The nanobody covers a patch of an Aeromonas lytic transglycosylase domain-containing protein where helices and their adjoining loops present aromatic and aliphatic side chains among charged ones. All structures are computed, and each outcome is a prediction about binding rather than a measurement.

Target sequence: MKSVVALSVLLALSTSPITQGRDNSQAVQNSLVIDRCVELASVKFRIHSDLLRAILLTEGGGAGARNKNTSNGTYDYGHGQINDVNVPELESHGVTKDALRHDPCTNIGSAAWLLSKHLIRAGQWGVENPNPEKFWKAVGNYHSKTKKYNDIYQRKVWENLQIIQMARMTTQ

Starting nanobody: QVQLQESGGGLVQAGGSLRLSCVASGRTISNLIMVWFRQAPGKERKFVAAIYGEGTSYAESVKGRFTISRDNAKNTVHLQMNSLKPEDTAVYYCHSARGPDFGDYWGKGTQVTVSS

Predicted complex (target, then binder):
Amino acid sequence: MKSVVALSVLLALSTSPITQGRDNSQAVQNSLVIDRCVELASVKFRIHSDLLRAILLTEGGGAGARNKNTSNGTYDYGHGQINDVNVPELESHGVTKDALRHDPCTNIGSAAWLLSKHLIRAGQWGVENPNPEKFWKAVGNYHSKTKKYNDIYQRKVWENLQIIQMARMTTQ
Amino acid sequence: QVQLQESGGGLVQAGGSLRLSCVASGRTISNLIMVWFRQAPGKERKFVAAIYGEGTSYAESVKGRFTISRDNAKNTVHLQMNSLKPEDTAVYYCHSARGPDFGDYWGKGTQVTVSS
């Protein structure tokens, strides 16, 4: 499952009639920013970029997001829905809560960093042929160490990964 | 800002052992992901081993032969390399993969040459 790195920085802009394309320009620009942040984090932490995208899609966050976890009153921040429990450790690395909430690259990089910790603890970081059970349990630990919720999360991420990879193949 | 300096490389016969060290300065390594990479001539840089807290991860080609460890008192990461093979010949790099805003830190590398 090795990543194919694709970087697309520029889009050709049309000066044609205003009714088509204009409404999509901000969404396209936002999508390009997120894609760039994912590729940078993927390279830095050696996480397959589509796996990282699948996690972000599963979390359903976005810039500025601050969502309350009703089970314990903590908050999840930004694209990767990074929980308050992780904030002290991230702050020791100079990552502020405000940046986690509002800066896409800081949030996505922090998500990849947190996933890397779980993969290292499982012995599955950087390996060419990871053990599927250990690898996916580590992915599920991004969400929960509780077996029930870990298993549900693994399945959701796997399903979103298939969607992302299928969409990439159909645009070739 | 973190500075990394590797040492312990050299020439060794196949079947021999070497112990690499990576001394960090500027920050403590206890909360960092620390990684060894290696690069053979004309090849891309390849993962060898990583450590975070008590967790470790190894490339399959070195598992069982190499051991990564950390000495927090000396702010040093070690790579114990046993049962060395000619294909282990490379420049070995120490790397710190911190959070997204702190950049990548690389040592200058130490040469390991395994002769048959």

Residues are numbered sequentially along each chain, not by an antibody scheme. Each variant adds one binder mutation to the baseline, the best design at that point.

Y52L, compared with the starting baseline, is predicted to reduce affinity for the target. In CDR2, Y52 hydrogen-bonds to target E89 and lies against K117, I120 and R121. Leucine keeps only K117 and I120, so the loss could reflect the missing hydroxyl, the missing ring or both.

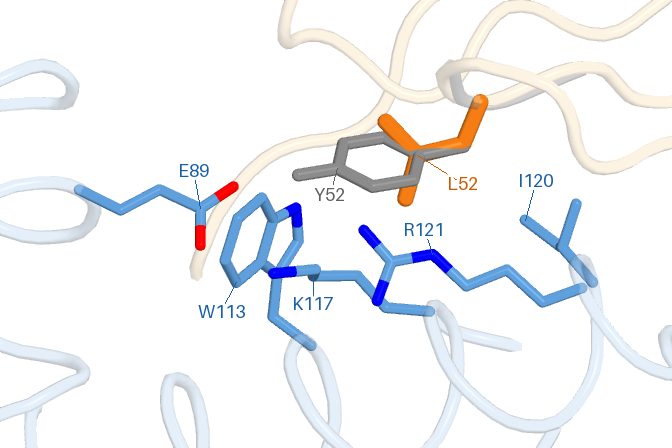
Y52L is shown with the old side chain in gray, the new one in orange, and target E89, W113, K117, I120 and R121 in blue. Here and below, any dashes link polar atoms that lie close in one sampled model; only those that persist from model to model count as bonds in the text.

Introducing I33L is expected to lower binding. This CDR1 isoleucine rests on target W113 and I120, and leucine retains both while adding K117. The contacts do not explain the decline, although isoleucine's branching near the backbone may fit better.

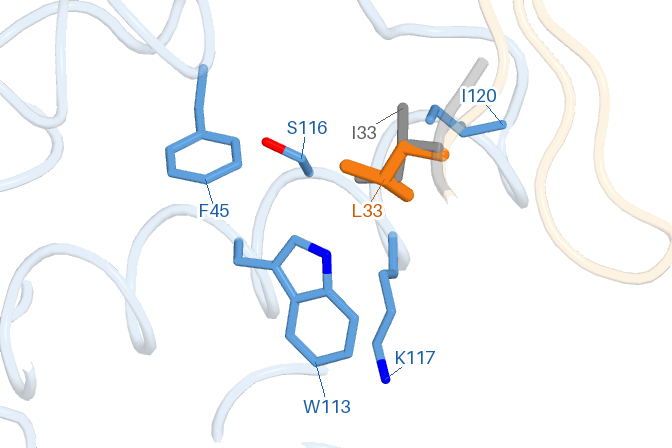
I33L is shown beside target W113, K117 and I120.

Against the baseline, Y52D is predicted to make the nanobody a poorer binder. Aspartate forms salt bridges with target K117 and R121 but gives up the hydrogen bond to E89. Pairing these charges apparently fails to compensate for removing a broad aromatic side chain.

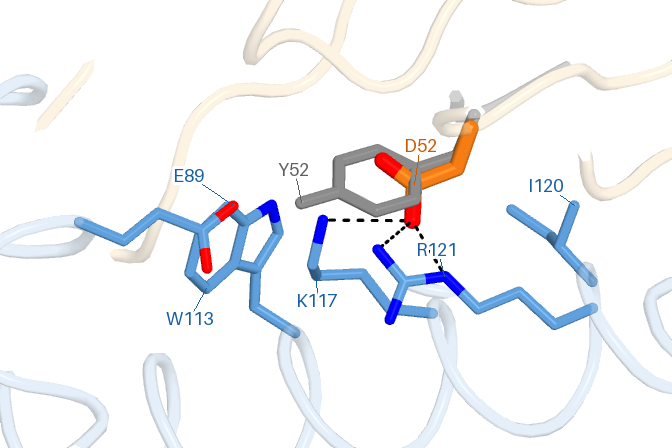
Y52D is shown with target E89, K117, I120 and R121.

I33F is predicted to reduce affinity relative to the baseline. Phenylalanine keeps target W113 and I120 and also reaches F45, S116 and K117. As with leucine, touching more residues brings no benefit, suggesting that shape matters more here than reach.

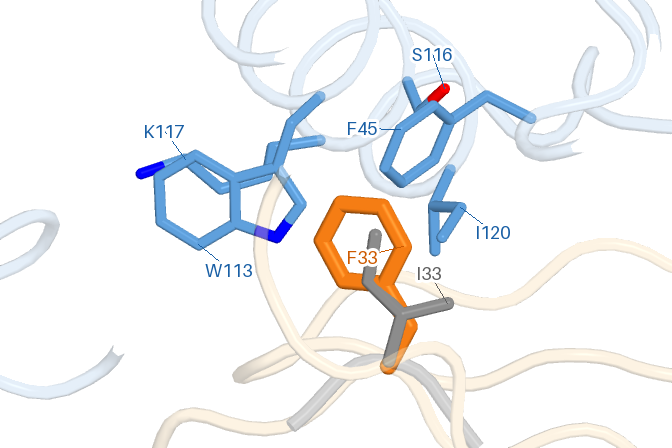
I33F is shown among target F45, W113, S116, K117 and I120.

Introducing I51Y is expected to lower binding sharply. I51, in CDR2, only grazes target I120, and the variant cannot be placed reliably on the target. The larger ring might disturb the loop, but no dependable contacts are available to support that explanation.

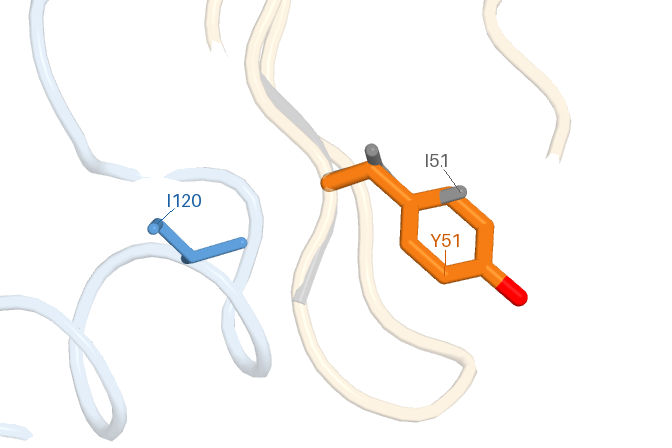
I51Y is shown with target I120.

Against the baseline, G99A is predicted to yield a much better binder, and it is carried forward. In CDR3, the glycine's backbone hydrogen bond to target K44 gives way to light alanine contacts with F45, L90, H93, V95, S110 and W113. Binder R98 also gains a hydrogen bond to the backbone of target H93. The methyl group may begin to fill a largely nonpolar hollow while restricting the loop's flexibility.

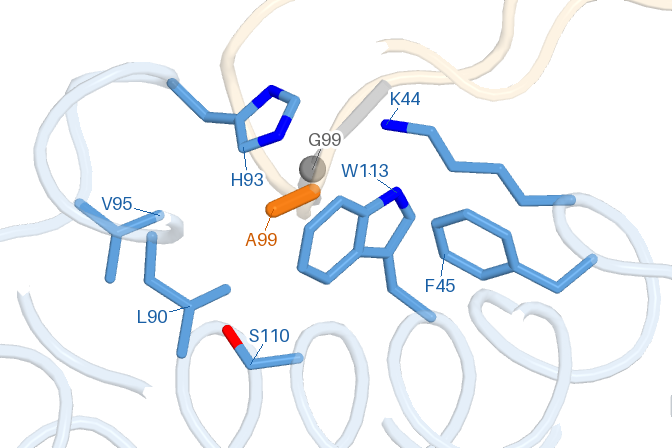
G99A is shown with target K44, F45, L90, H93, V95, S110 and W113.

A97I, compared with this new baseline, is predicted to enhance affinity and is retained. Alanine at this CDR3 position touches target K44 and F45, whereas isoleucine spans F45 and W125. Greater nonpolar contact with these rings plausibly outweighs the accompanying losses: hydrogen bonds from binder Y52 to target K117 and from binder R98 to target H93, and the salt bridge between binder D104 and target K44.

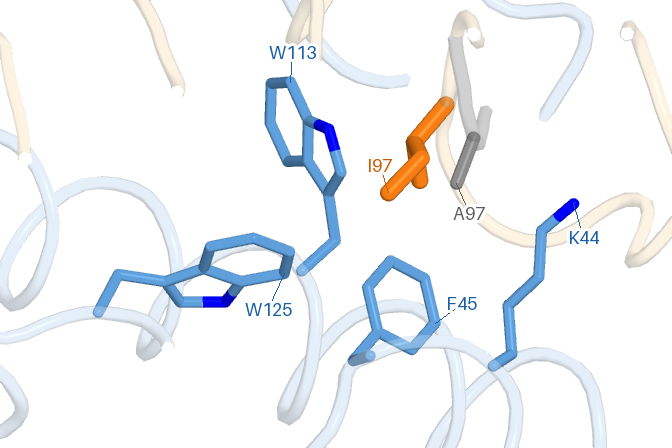
A97I is shown beside target K44, F45 and W125.

Introducing L32T is expected to leave binding essentially intact, and the baseline keeps leucine. L32, in CDR1, merely brushes target H93. Threonine makes no persistent contact, although binder R98 gains a hydrogen bond to the backbone of target S92. Position 32 appears peripheral.

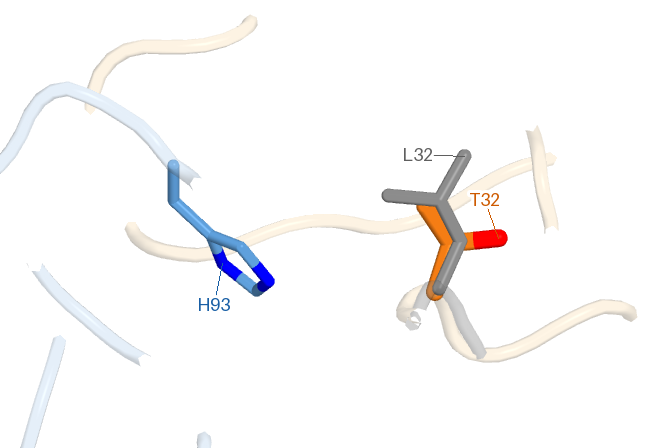
L32T is shown with target H93.

Against the baseline, Y52F is predicted to give an about equally good binder and is not adopted. Phenylalanine stays against target W113, K117 and I120 but loses R121 and the hydrogen bond to E89, while binder R98 regains its bond to the backbone of target H93. Set beside the leucine and aspartate results, this suggests that the ring matters more than the hydroxyl.

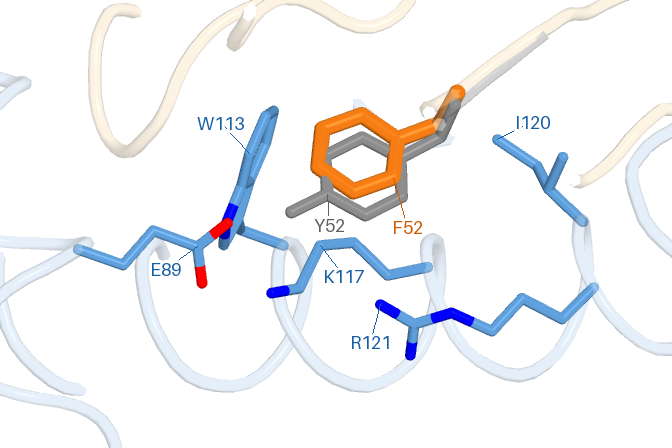
Y52F is shown with target E89, W113, K117, I120 and R121.

A50E is predicted to reduce affinity greatly relative to the baseline. The small CDR2 alanine sits against target I120 and W125, and with glutamate no trustworthy binding arrangement emerges. A longer, charged side chain would probably be both crowded and stripped of water in this nonpolar space.

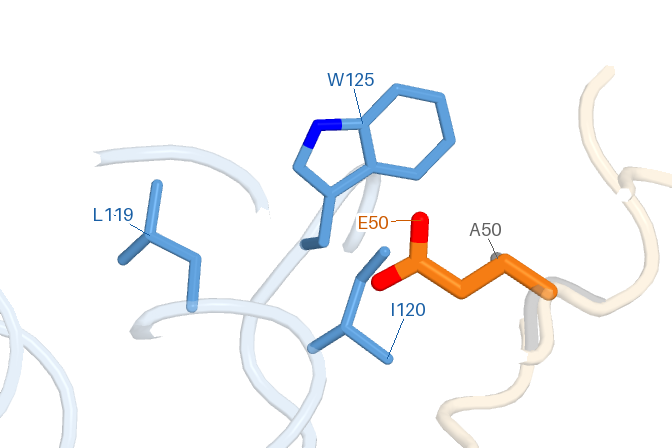
A50E is laid onto the earlier design's pose beside target L119, I120 and W125.

Introducing A99R is expected to lower binding severely. Alanine now contacts target W113, whereas arginine contacts V95 instead. Binder F102 gains a backbone hydrogen bond to target K44, but binder R98 and P100 lose contact with target H93 and T106, respectively. The long, charged side chain seems to suit this hollow poorly and to shift CDR3.

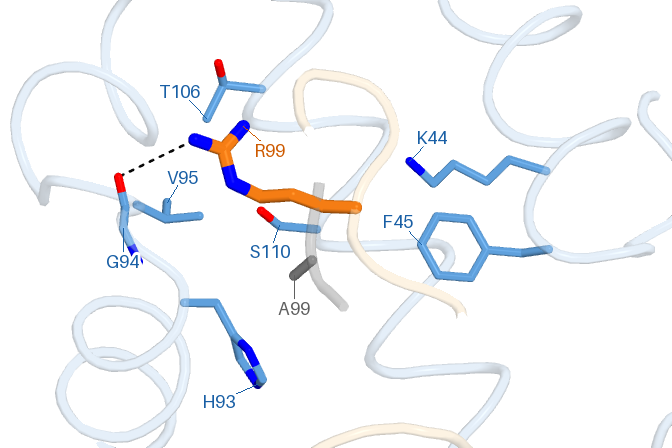
A99R is shown with target K44, H93, V95 and T106.

Against the baseline, S57N is predicted to produce a much poorer binder. S57, in CDR2, lies against target G123 and W125 and hydrogen-bonds to the backbone of both. Asparagine bonds to the backbone of Q124 and W125 and also touches I120. Since hydrogen bonding persists, the penalty may reflect a precise spacing from this loop that the shorter serine allows.

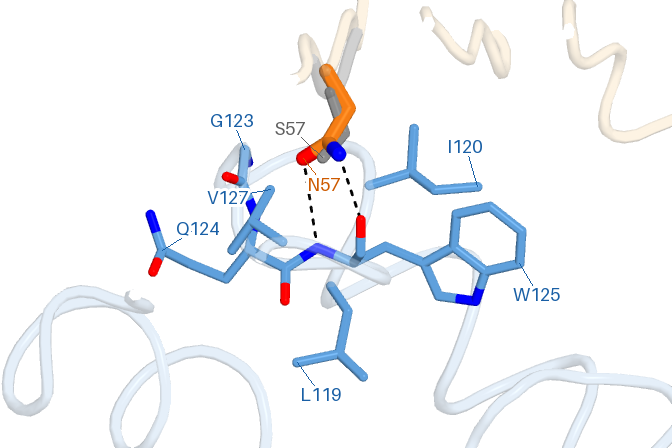
S57N is shown beside target I120, G123, Q124 and W125.

A99L, compared with the baseline, is predicted to enhance affinity and is carried forward. Leucine keeps target W113 and adds V95. Elsewhere, binder R27 gains packing and a hydrogen bond with target H93, and binder T56 forms a backbone-to-backbone hydrogen bond with target I120. Binder I97, R98 and P100 lose contact with target W125, H93 and V95, respectively. Given the arginine result, added bulk seems useful here when it is nonpolar, though the surrounding rearrangements may contribute.

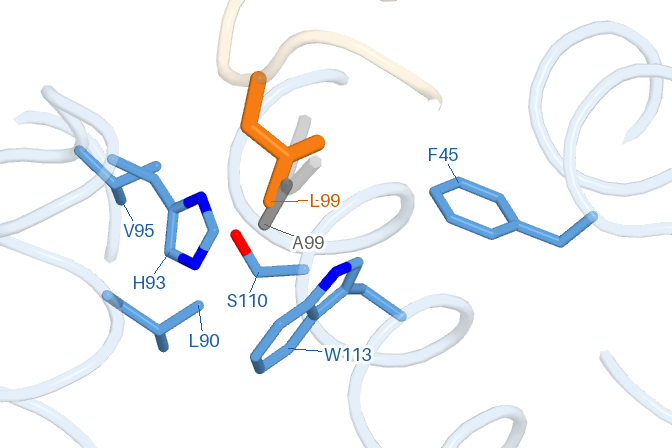
A99L is shown among target F45, H93, V95 and W113.

Introducing Y52H is expected to leave binding about the same, so tyrosine stays. Histidine retains target K117 and I120 but loses W113 and the hydrogen bond to E89, and binder R27 no longer packs against target H93. A smaller, more polar aromatic ring appears sufficient.

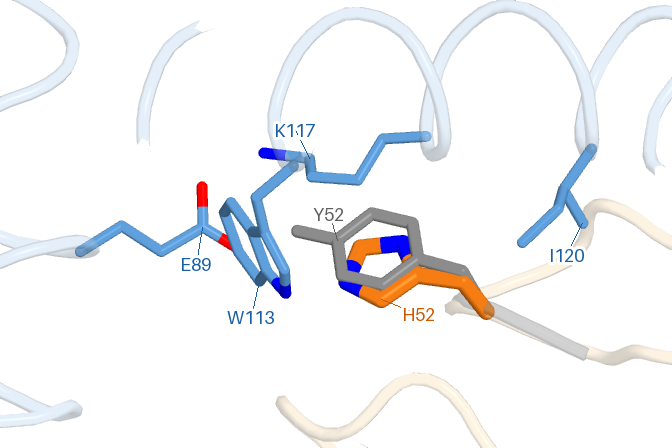
Y52H is shown with target E89, W113, K117 and I120.

Against the baseline, S57Y is predicted to leave a far poorer binder. Serine hydrogen-bonds to the target backbone at G123 and W125, whereas the tyrosine variant's placement is too uncertain to assign contacts. Together with the asparagine result, this suggests little room for a larger side chain.

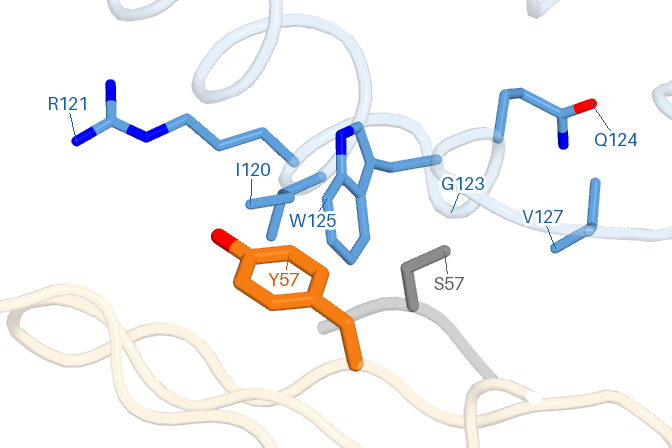
S57Y is shown with target G123, Q124 and W125.

Y52N, compared with the baseline, is predicted to reduce affinity. Asparagine keeps target K117 and I120 but loses W113 and the bond to E89. Binder I97 regains target W125, and binder L99 adds target F45 and S110, without offsetting the decline. Histidine touches the same residues as asparagine at no evident cost, which again points to the flat ring itself.

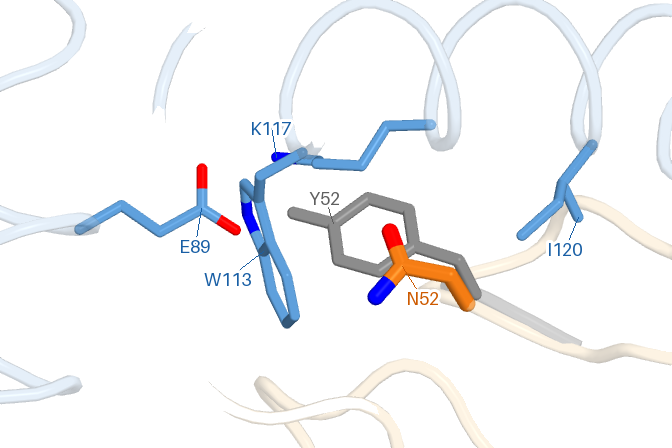
Y52N is shown beside target E89, W113, K117 and I120.

The best design overall carries A97I and G99L, the latter reached through alanine. It is predicted to bind far better than the starting nanobody, and its interface is modelled with confidence.

Final nanobody: QVQLQESGGGLVQAGGSLRLSCVASGRTISNLIMVWFRQAPGKERKFVAAIYGEGTSYAESVKGRFTISRDNAKNTVHLQMNSLKPEDTAVYYCHSIRLPDFGDYWGKGTQVTVSS

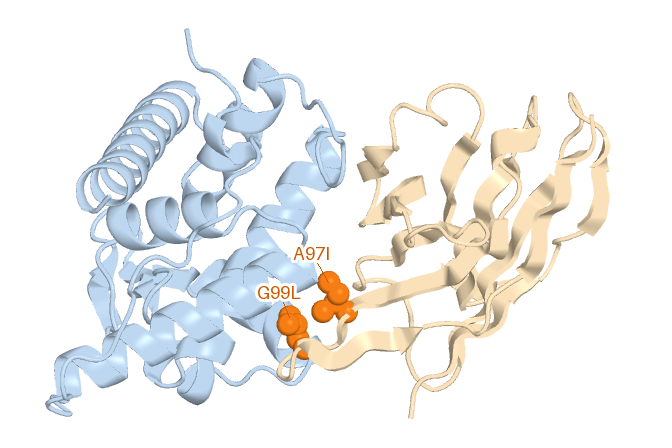
The final complex is shown with the target in pale blue, the binder in pale orange and the side chains that differ from the start as orange spheres.

Against this target, the predictions favor aliphatic side chains in CDR3: isoleucine at binder position 97, against target K44 and F45, and leucine at 99, against target V95 and W113. Arginine at 99 is strongly disfavored. In the final model, binder F102 also nestles among target L40, A41, K44, F45, C105 and G109, binder D104 pairs with target K44, and binder R27 and N31 hydrogen-bond to target S92 and H93, although these positions are untested.

Around target I120 and W125, the predictions favor preserving the existing fit: isoleucine over leucine or phenylalanine at binder position 33, a small nonpolar alanine over glutamate at 50, and isoleucine over tyrosine at 51. Position 57 does best with serine bonded to the target backbone, and both larger replacements are costly. Position 52 prefers an aromatic ring against target K117 and I120, accepting tyrosine, phenylalanine or histidine but faring worse with leucine, aspartate or asparagine. Extra contacts or salt bridges do not by themselves improve predicted binding, which appears to depend more on matching side-chain shape and polarity to each site.